Target, a putative lactoylglutathione lyase from Streptomyces (possibly one domain of it): MAARTVRLWAAGTTASALLAVGLVAAGSTAGAETSKPRPTVAVTAAPSPSPSTAQVRYGQTTLYTTDVNKLLNFYRDALGFDVLFRLPETGPALFGTVRLGPDYYITMTTYDNVKQATGMTNVGRTRVHQSEIVVLTPDVDALFARAKRAGARVLMAPKDQPWGERSAYVADPEGNFIQISTHTES
Starting binder, a 91-residue minibinder: MTILTDEQLDALLADIRASFERHGARDVRLTIEPLDDPRLGGNTQLYSVTVSVRLPDGTRIRINIRFAASKDTGTITFVGASVRVLRPDDD

The two are predicted to dock like this:
Amino acid sequence: MAARTVRLWAAGTTASALLAVGLVAAGSTAGAETSKPRPTVAVTAAPSPSPSTAQVRYGQTTLYTTDVNKLLNFYRDALGFDVLFRLPETGPALFGTVRLGPDYYITMTTYDNVKQATGMTNVGRTRVHQSEIVVLTPDVDALFARAKRAGARVLMAPKDQPWGERSAYVADPEGNFIQISTHTES
Amino acid sequence: MTILTDEQLDALLADIRASFERHGARDVRLTIEPLDDPRLGGNTQLYSVTVSVRLPDGTRIRINIRFAASKDTGTITFVGASVRVLRPDDD
């Protein structure tokens, strides 16, 4: 029953109450309920597409781990992703996000957090995998060597594929498969 | 009624801002709103934080972070996040 959580605020001395003023002003509790129509990002009221259409607008991947900091650092050091943020910034992180190029984002959180947040029970590391992350590079051997130096587990050393690409496979600290590949699209 | 104290909310927002800034973001703007979700029961308050930043390569992004706080302990569970790249005229 006891959920494992990470407190995000500093114990003891906190910043001045001046920041609290903004939070109180936004503190209308009633999201979509009966409430005062403070501002929700009531952005949905005017410029948003109709919420009733179930349109998919955006997407991202979330990876689960026992150690968010370790996984963030692996994607940064092995594959050249940039860390955008982690929360908390110091100590064991509860979640964080990495970015590769302008459009590819991966969020990371703990297994315990996702179980607590969703009630799902079959969340954990597995030995049988059903997916992969693909990173594209013109120099597969160089990125593979970088990944090995950062501690990646080797699944397949770089080789030329019969369809014209060069590829390698590694696993991240959670065992997620990563293909490092040249893209044949010119 | 909010479950987190003003000091806890301030510390949370400060930590979020500091994390983005330490990783090179500029022009960081944050808002936080409590959300009401009847599916969560009475012991839990959902919060939505919207963060808009400029990344070191000039890309502007908006991030929405959702978390739940326990009324009894103030402990925080991450519920989800989404990222959107902003176009040049999305101010």

These notes rest on computation alone: the structures are modelled, and the outcomes come from a model's interface score rather than from any binding measurement.

The target site mixes greasy and charged surface. Its strands offer V83, L84, F85, L87, L94 and F95, and its N-terminal helix adds L8 and W9. Around these lie charged residues: R4, R86, E89 and R99. Polar N113 and Q116 sit on a nearby helix.

The binder meets this surface with its first helix and a sheet. On the helix, I16 packs against target L87 and F20 against F85, while S19 and H23 hydrogen-bond to E89. On the sheet, I63 and I65 cover F85, and F78 reaches L94, F95 and T109. At the edge, D57 forms a salt bridge with R99, and T59 hydrogen-bonds to the same arginine.

Each variant below is compared with the parent, meaning the best design so far.

### Variant 1: Q8E

The replacement Q8E, on the binder's first helix, is predicted to be beneficial. In the parent, Q8 has no steady contact with the target. In the variant, E8 packs against target L8, close to R4. A likely reason is charge: glutamate brings a negative charge to a neighborhood that contains a positively charged arginine, where glutamine is neutral. Q8E is carried forward, so the parent now has E8.

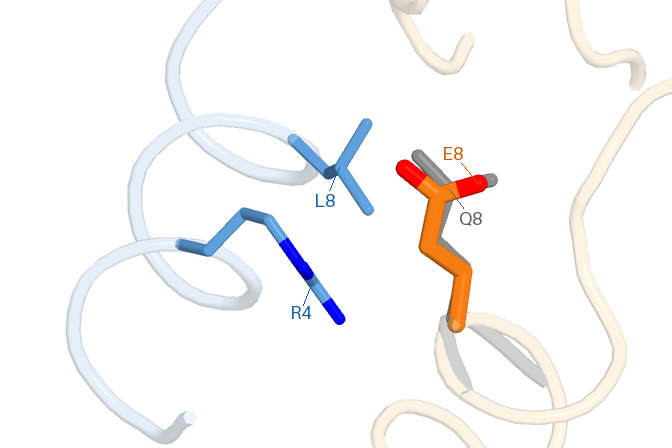
Close-up of Q8E with target residues R4 and L8; the old side chain is gray, the new one orange and the target's residues blue. Throughout, dashed lines are the polar contacts of just the one model drawn; only those that persist from model to model count as bonds in the text.

### Variant 2: I61R and A81Y

Together, I61R on strand 3 and A81Y on strand 4 give a predicted loss, and the parent stays. R61 gains plenty: a salt bridge with target D103 and hydrogen bonds to Y105 and the backbone of P102. Against that, the backbone hydrogen bond from position 81 to target Q60 disappears, as does T59's hydrogen bond to R99. Perhaps the new polar contacts do not repay the lost ones, but the pair cannot be separated.

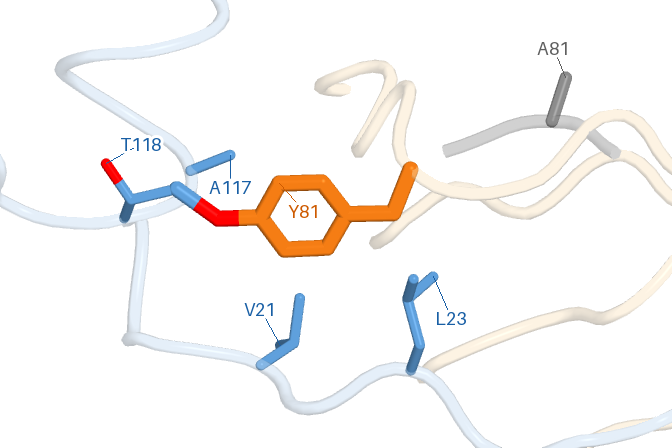
Close-up of A81Y, the old binder laid onto the new pose, with target residues V21, L23, A117 and T118.

### Variant 3: T59R

With T59R, on strand 3, the variant is inferior to the parent by the score. The parent's T59 hydrogen-bonds to target R99. The new R59 packs against P102 instead, and its positive charge lies close to that of R99. Like charges repel, which probably explains the drop. The parent keeps T59.

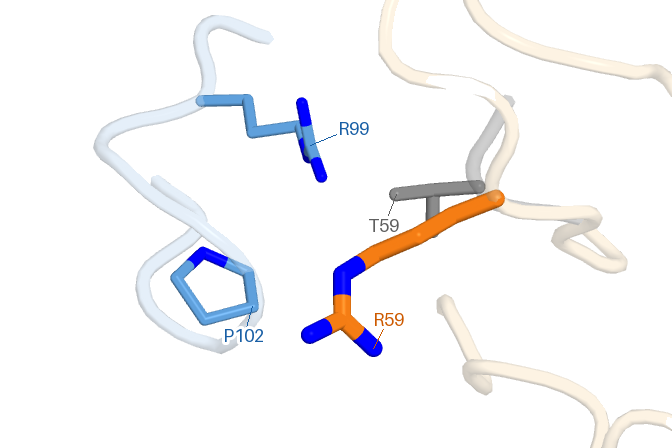
Close-up of T59R, the old binder laid onto the new pose, with target residues R99 and P102.

### Variant 4: L46A and F78V

L46A on strand 2 and F78V on strand 4 make an expected weaker binder, so neither is kept. L46 touches nothing on the target before or after. F78, by contrast, packs against L94, F95, T107 and T109 in the parent, and V78 holds only F95. The backbone hydrogen bond from position 78 to N113 survives. Valine's smaller side chain plausibly leaves part of the greasy surface uncovered, though L46A may also contribute.

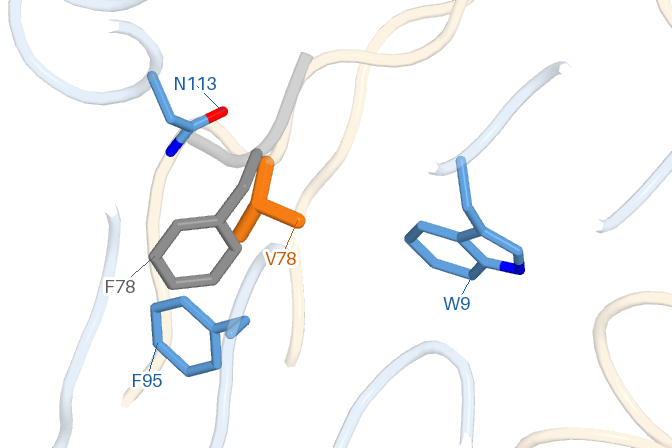
Close-up of F78V, the old binder laid onto the new pose, with target residues W9, F95 and N113.

### Variant 5: T77A

Replacing T77 with alanine, on strand 4, is predicted to be deleterious. The parent's T77 packs against target Q116 and A117; A77 keeps Q116 but loses A117. Alanine is smaller and has no hydroxyl, so it probably offers this helix less to hold. The replacement is dropped.

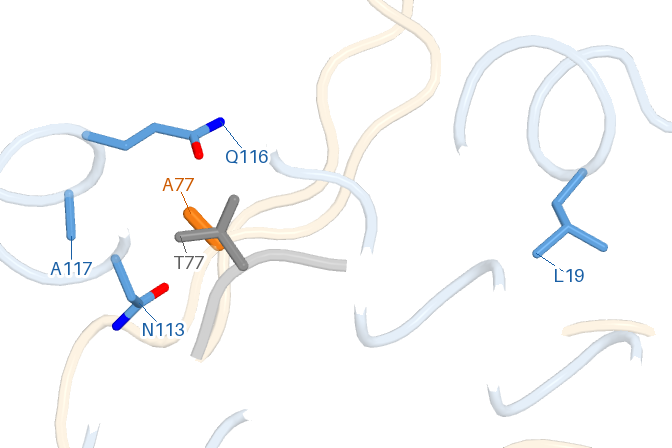
Close-up of T77A with target residues L19, N113, Q116 and A117.

### Variant 6: V83I

V83I, near the end of strand 4, is predicted to be neutral, and the parent is retained. Valine and isoleucine both pack against target Y105. The two side chains are alike in character and differ by a single carbon, which fits a score that hardly moves. S19 does lose its packing on F85 as the pose shifts, with no evident cost.

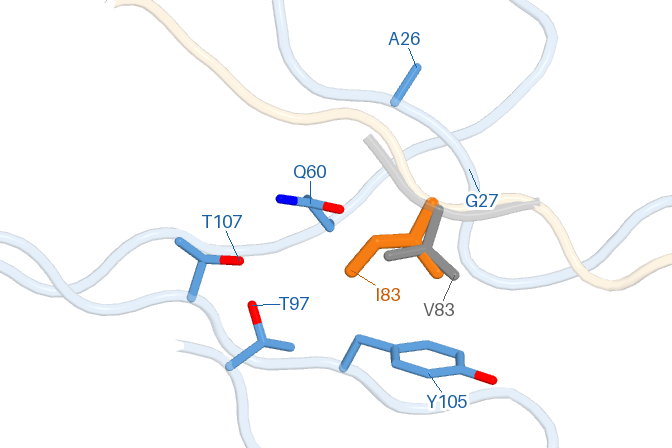
Close-up of V83I, the old binder laid onto the new pose, with target residues A26, G27, Q60, T97, Y105 and T107.

### Variant 7: T77E

T77E puts an acid at position 77 of strand 4, and the predicted loss is large. Where T77 packs against target Q116 and A117, E77 makes only marginal contact with N113 and Q116. Nearby, F78 also loses its packing on T107. A plausible reading is that a longer, charged side chain fits poorly where a small one sat snugly. The parent stays as it was.

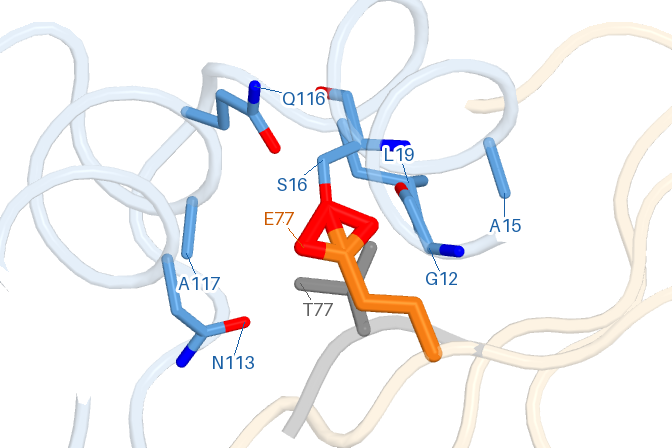
Close-up of T77E with target residues G12, A15, S16, L19, N113, Q116 and A117.

### Variant 8: L35V and D37F

The loop replacements L35V and D37F, taken together, lower the predicted affinity. In the parent, neither residue has a steady target contact. F37 now packs against target V21, and E8 gains a salt bridge with R4, so the listed contacts actually improve. They therefore do not explain the result, and the two replacements cannot be told apart. Neither is adopted.

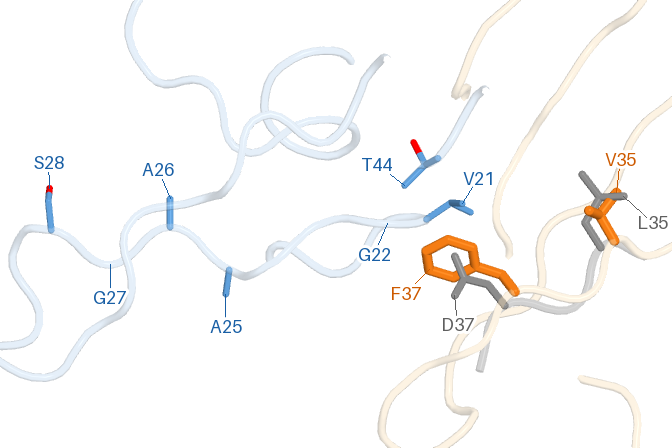
Close-up of L35V and D37F with target residues V21, G22, A25, A26, G27, S28 and T44.

### Variant 9: T44F

T44F, on strand 2, is expected to be a much weaker binder than the parent. T44 has only a slight contact with target L19, and F44 has none. So small a change at the interface cannot account for so large a drop, and the contacts leave the cause open. T44 stays.

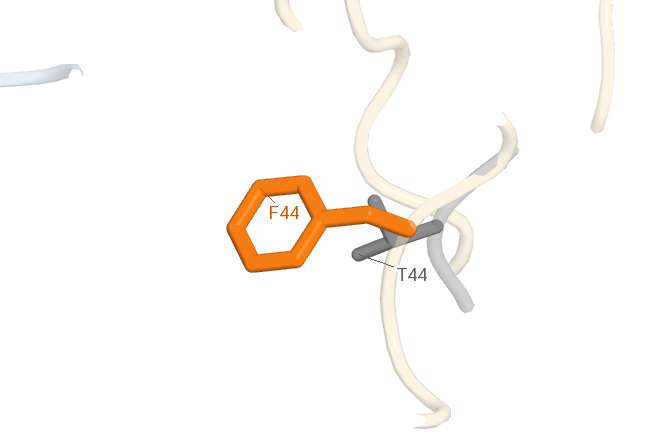
Close-up of T44F, the old binder laid onto the new pose, with no target residue near enough to be drawn.

### Variant 10: I32V and L55Y

When I32V on strand 1 is combined with L55Y on strand 2, the score falls below the parent's. I32 does not touch the target in either form. L55 packs against target L84 and R99, while Y55 keeps only L84. The lost R99 contact may matter, even though E8 gains a salt bridge with R4 elsewhere. Since the replacements came together, the blame cannot be assigned, and both are discarded.

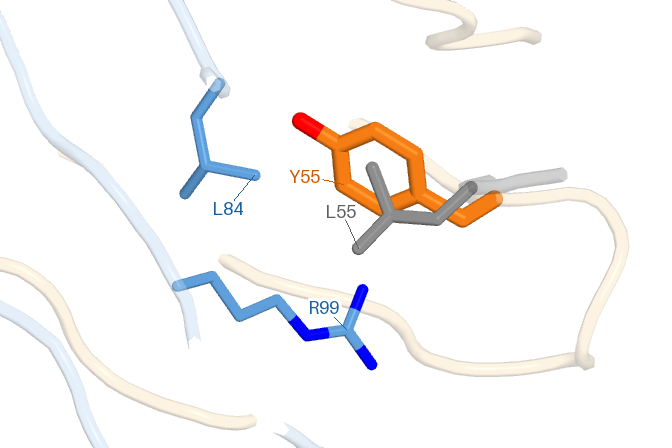
Close-up of L55Y with target residues L84 and R99.

### Variant 11: T75K and T77A

T75K and T77A, both on strand 4, are jointly predicted to be deleterious. The parent's T75 packs against target A11; K75 keeps that contact and adds packing and a hydrogen bond to S16. A77 gives up Q116 and A117 for faint contact with L94 and N113. T77A was already unfavorable alone, so it may well weigh here too. The lysine's extra contacts do not rescue the pair, and the parent is unchanged.

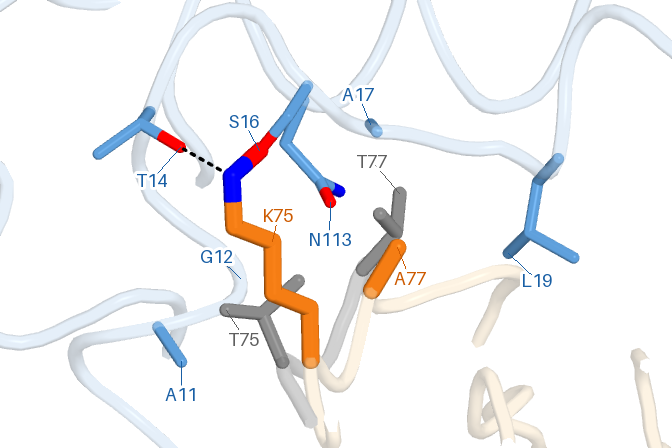
Close-up of T75K and T77A with target residues A11, G12, T14, S16, A17, L19 and N113.

### Variant 12: A11I and H23F

A11I and H23F, both on the first helix, bring a large predicted loss as a pair. I11 trades packing on target T5 for packing on L8. The parent's H23 packs against V83, L84 and E89 and hydrogen-bonds to E89; F23 packs against V83, F85 and R86 and makes no contact with E89. Phenylalanine cannot form histidine's side-chain hydrogen bond, a probable cost beside an acid. S19 loses its hydrogen bond to E89 as well. How much A11I contributes is unknown, and the parent keeps both original residues.

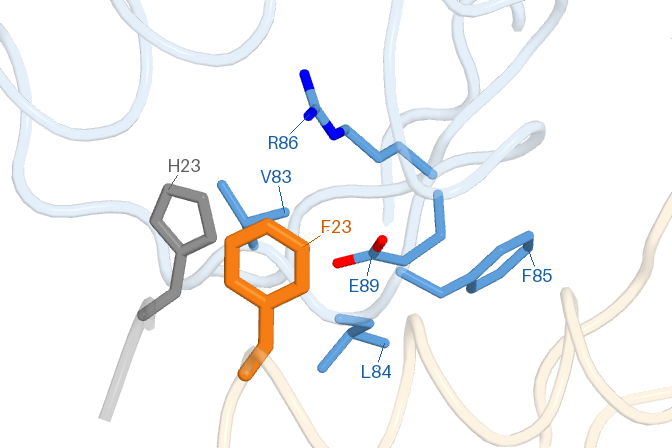
Close-up of H23F with target residues V83, L84, F85, R86 and E89.

### Variant 13: E7A and G80D

The pair E7A, on the first helix, and G80D, on strand 4, is superior to the parent by the score. E7 packs against target R4 in the parent, whereas A7 has no steady contact. Position 80 touches nothing on the target as either glycine or aspartate. A contact is lost and none is listed as gained, so the interface does not explain the improvement, nor can it be credited to one replacement. Both are carried forward: the parent now has A7, E8 and D80.

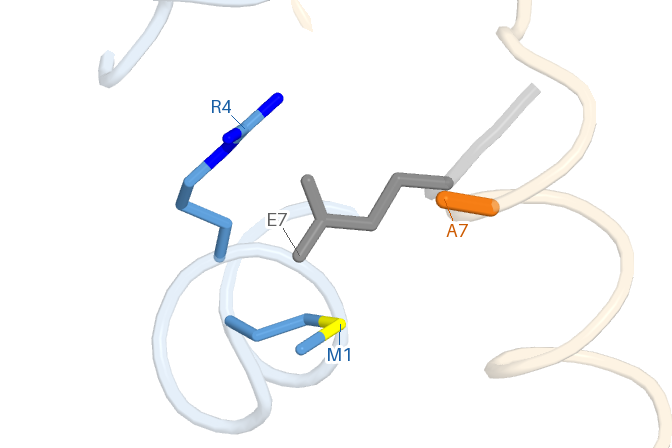
Close-up of E7A with target residues M1 and R4.

### Variant 14: F78Y

F78Y, on strand 4, gives a predicted loss, and F78 remains in the parent. Y78 still packs against target L94 and F95, gains L87, and keeps the backbone hydrogen bond to N113, but it no longer reaches T107 or T109. Tyrosine is phenylalanine plus a hydroxyl, and that polar group is perhaps unwelcome on such a greasy patch. Packing from I65 to F95 and from H23 to E89 is lost too.

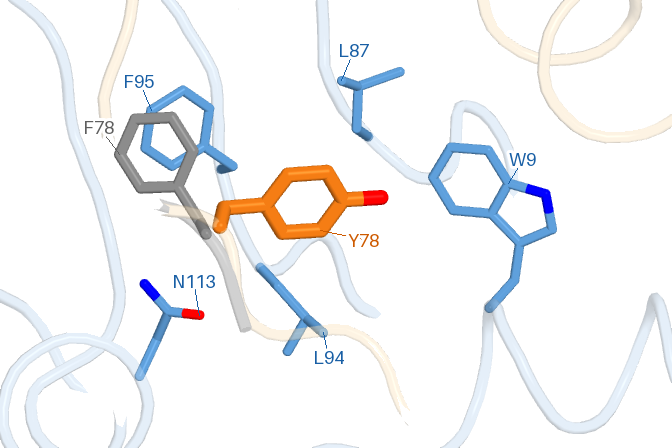
Close-up of F78Y, the old binder laid onto the new pose, with target residues W9, L87, L94, F95 and N113.

### Variant 15: T59R

T59R, seen earlier on a previous parent, is tested here on the new one, and its predicted affinity decreases sharply. The contacts change as before: T59's hydrogen bond to target R99 gives way to packing on P102, with R59's positive charge near that of R99. Repulsion between like charges remains the simplest explanation. T59 is kept.

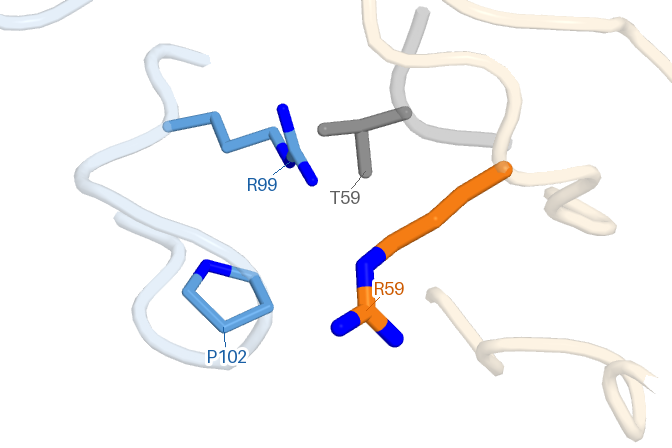
Close-up of T59R with target residues R99 and P102.

### The best design

The best design is the starting binder with three replacements, E7A, Q8E and G80D: MTILTDAELDALLADIRASFERHGARDVRLTIEPLDDPRLGGNTQLYSVTVSVRLPDGTRIRINIRFAASKDTGTITFVDASVRVLRPDDD

It is predicted to be a far stronger binder than the start. In its modelled complex, which is a confident one, E8 forms a salt bridge with target R4.

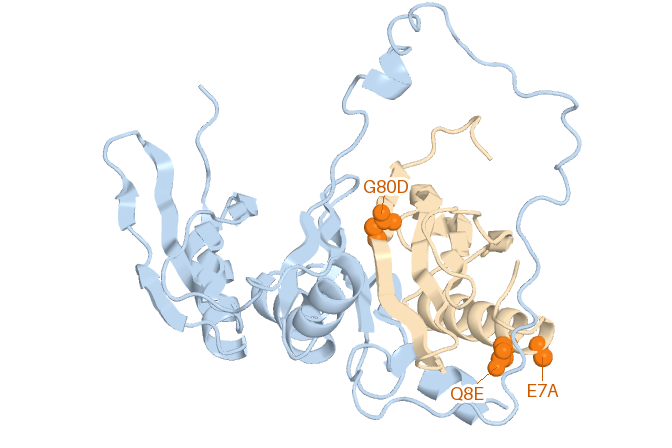
The whole final complex, with the target pale blue, the binder pale orange and the side chains that differ from the start shown as orange spheres.

### What this target wants from a binder

The predictions favor a greasy core with well-placed polar and charged contacts around it. At position 78, they favor phenylalanine over tyrosine, and over valine in a variant that also changed L46. The aromatic ring covers L94 and F95. Position 83 is more tolerant: valine and isoleucine serve about equally well against Y105.

Charge should complement the target. An acid at position 8 suits the area around R4. Threonine at 59 suits R99, and arginine there is disfavored on both parents tested. D57 also pairs with R99 but was never varied.

Position 77 favors a small polar side chain. Threonine outscores alanine, and glutamate does far worse. At position 23, histidine can both pack and hydrogen-bond to E89; phenylalanine looks like a poor substitute, though it was tried only alongside A11I. Leucine at 55 and alanine at 81 likewise look worth keeping, with the same doubt about paired changes.

Finally, contacts are not the whole story. T44F falls far without losing much contact, and E7A with G80D gains without adding any. It is wise to avoid judging a replacement only by the contacts it appears to make.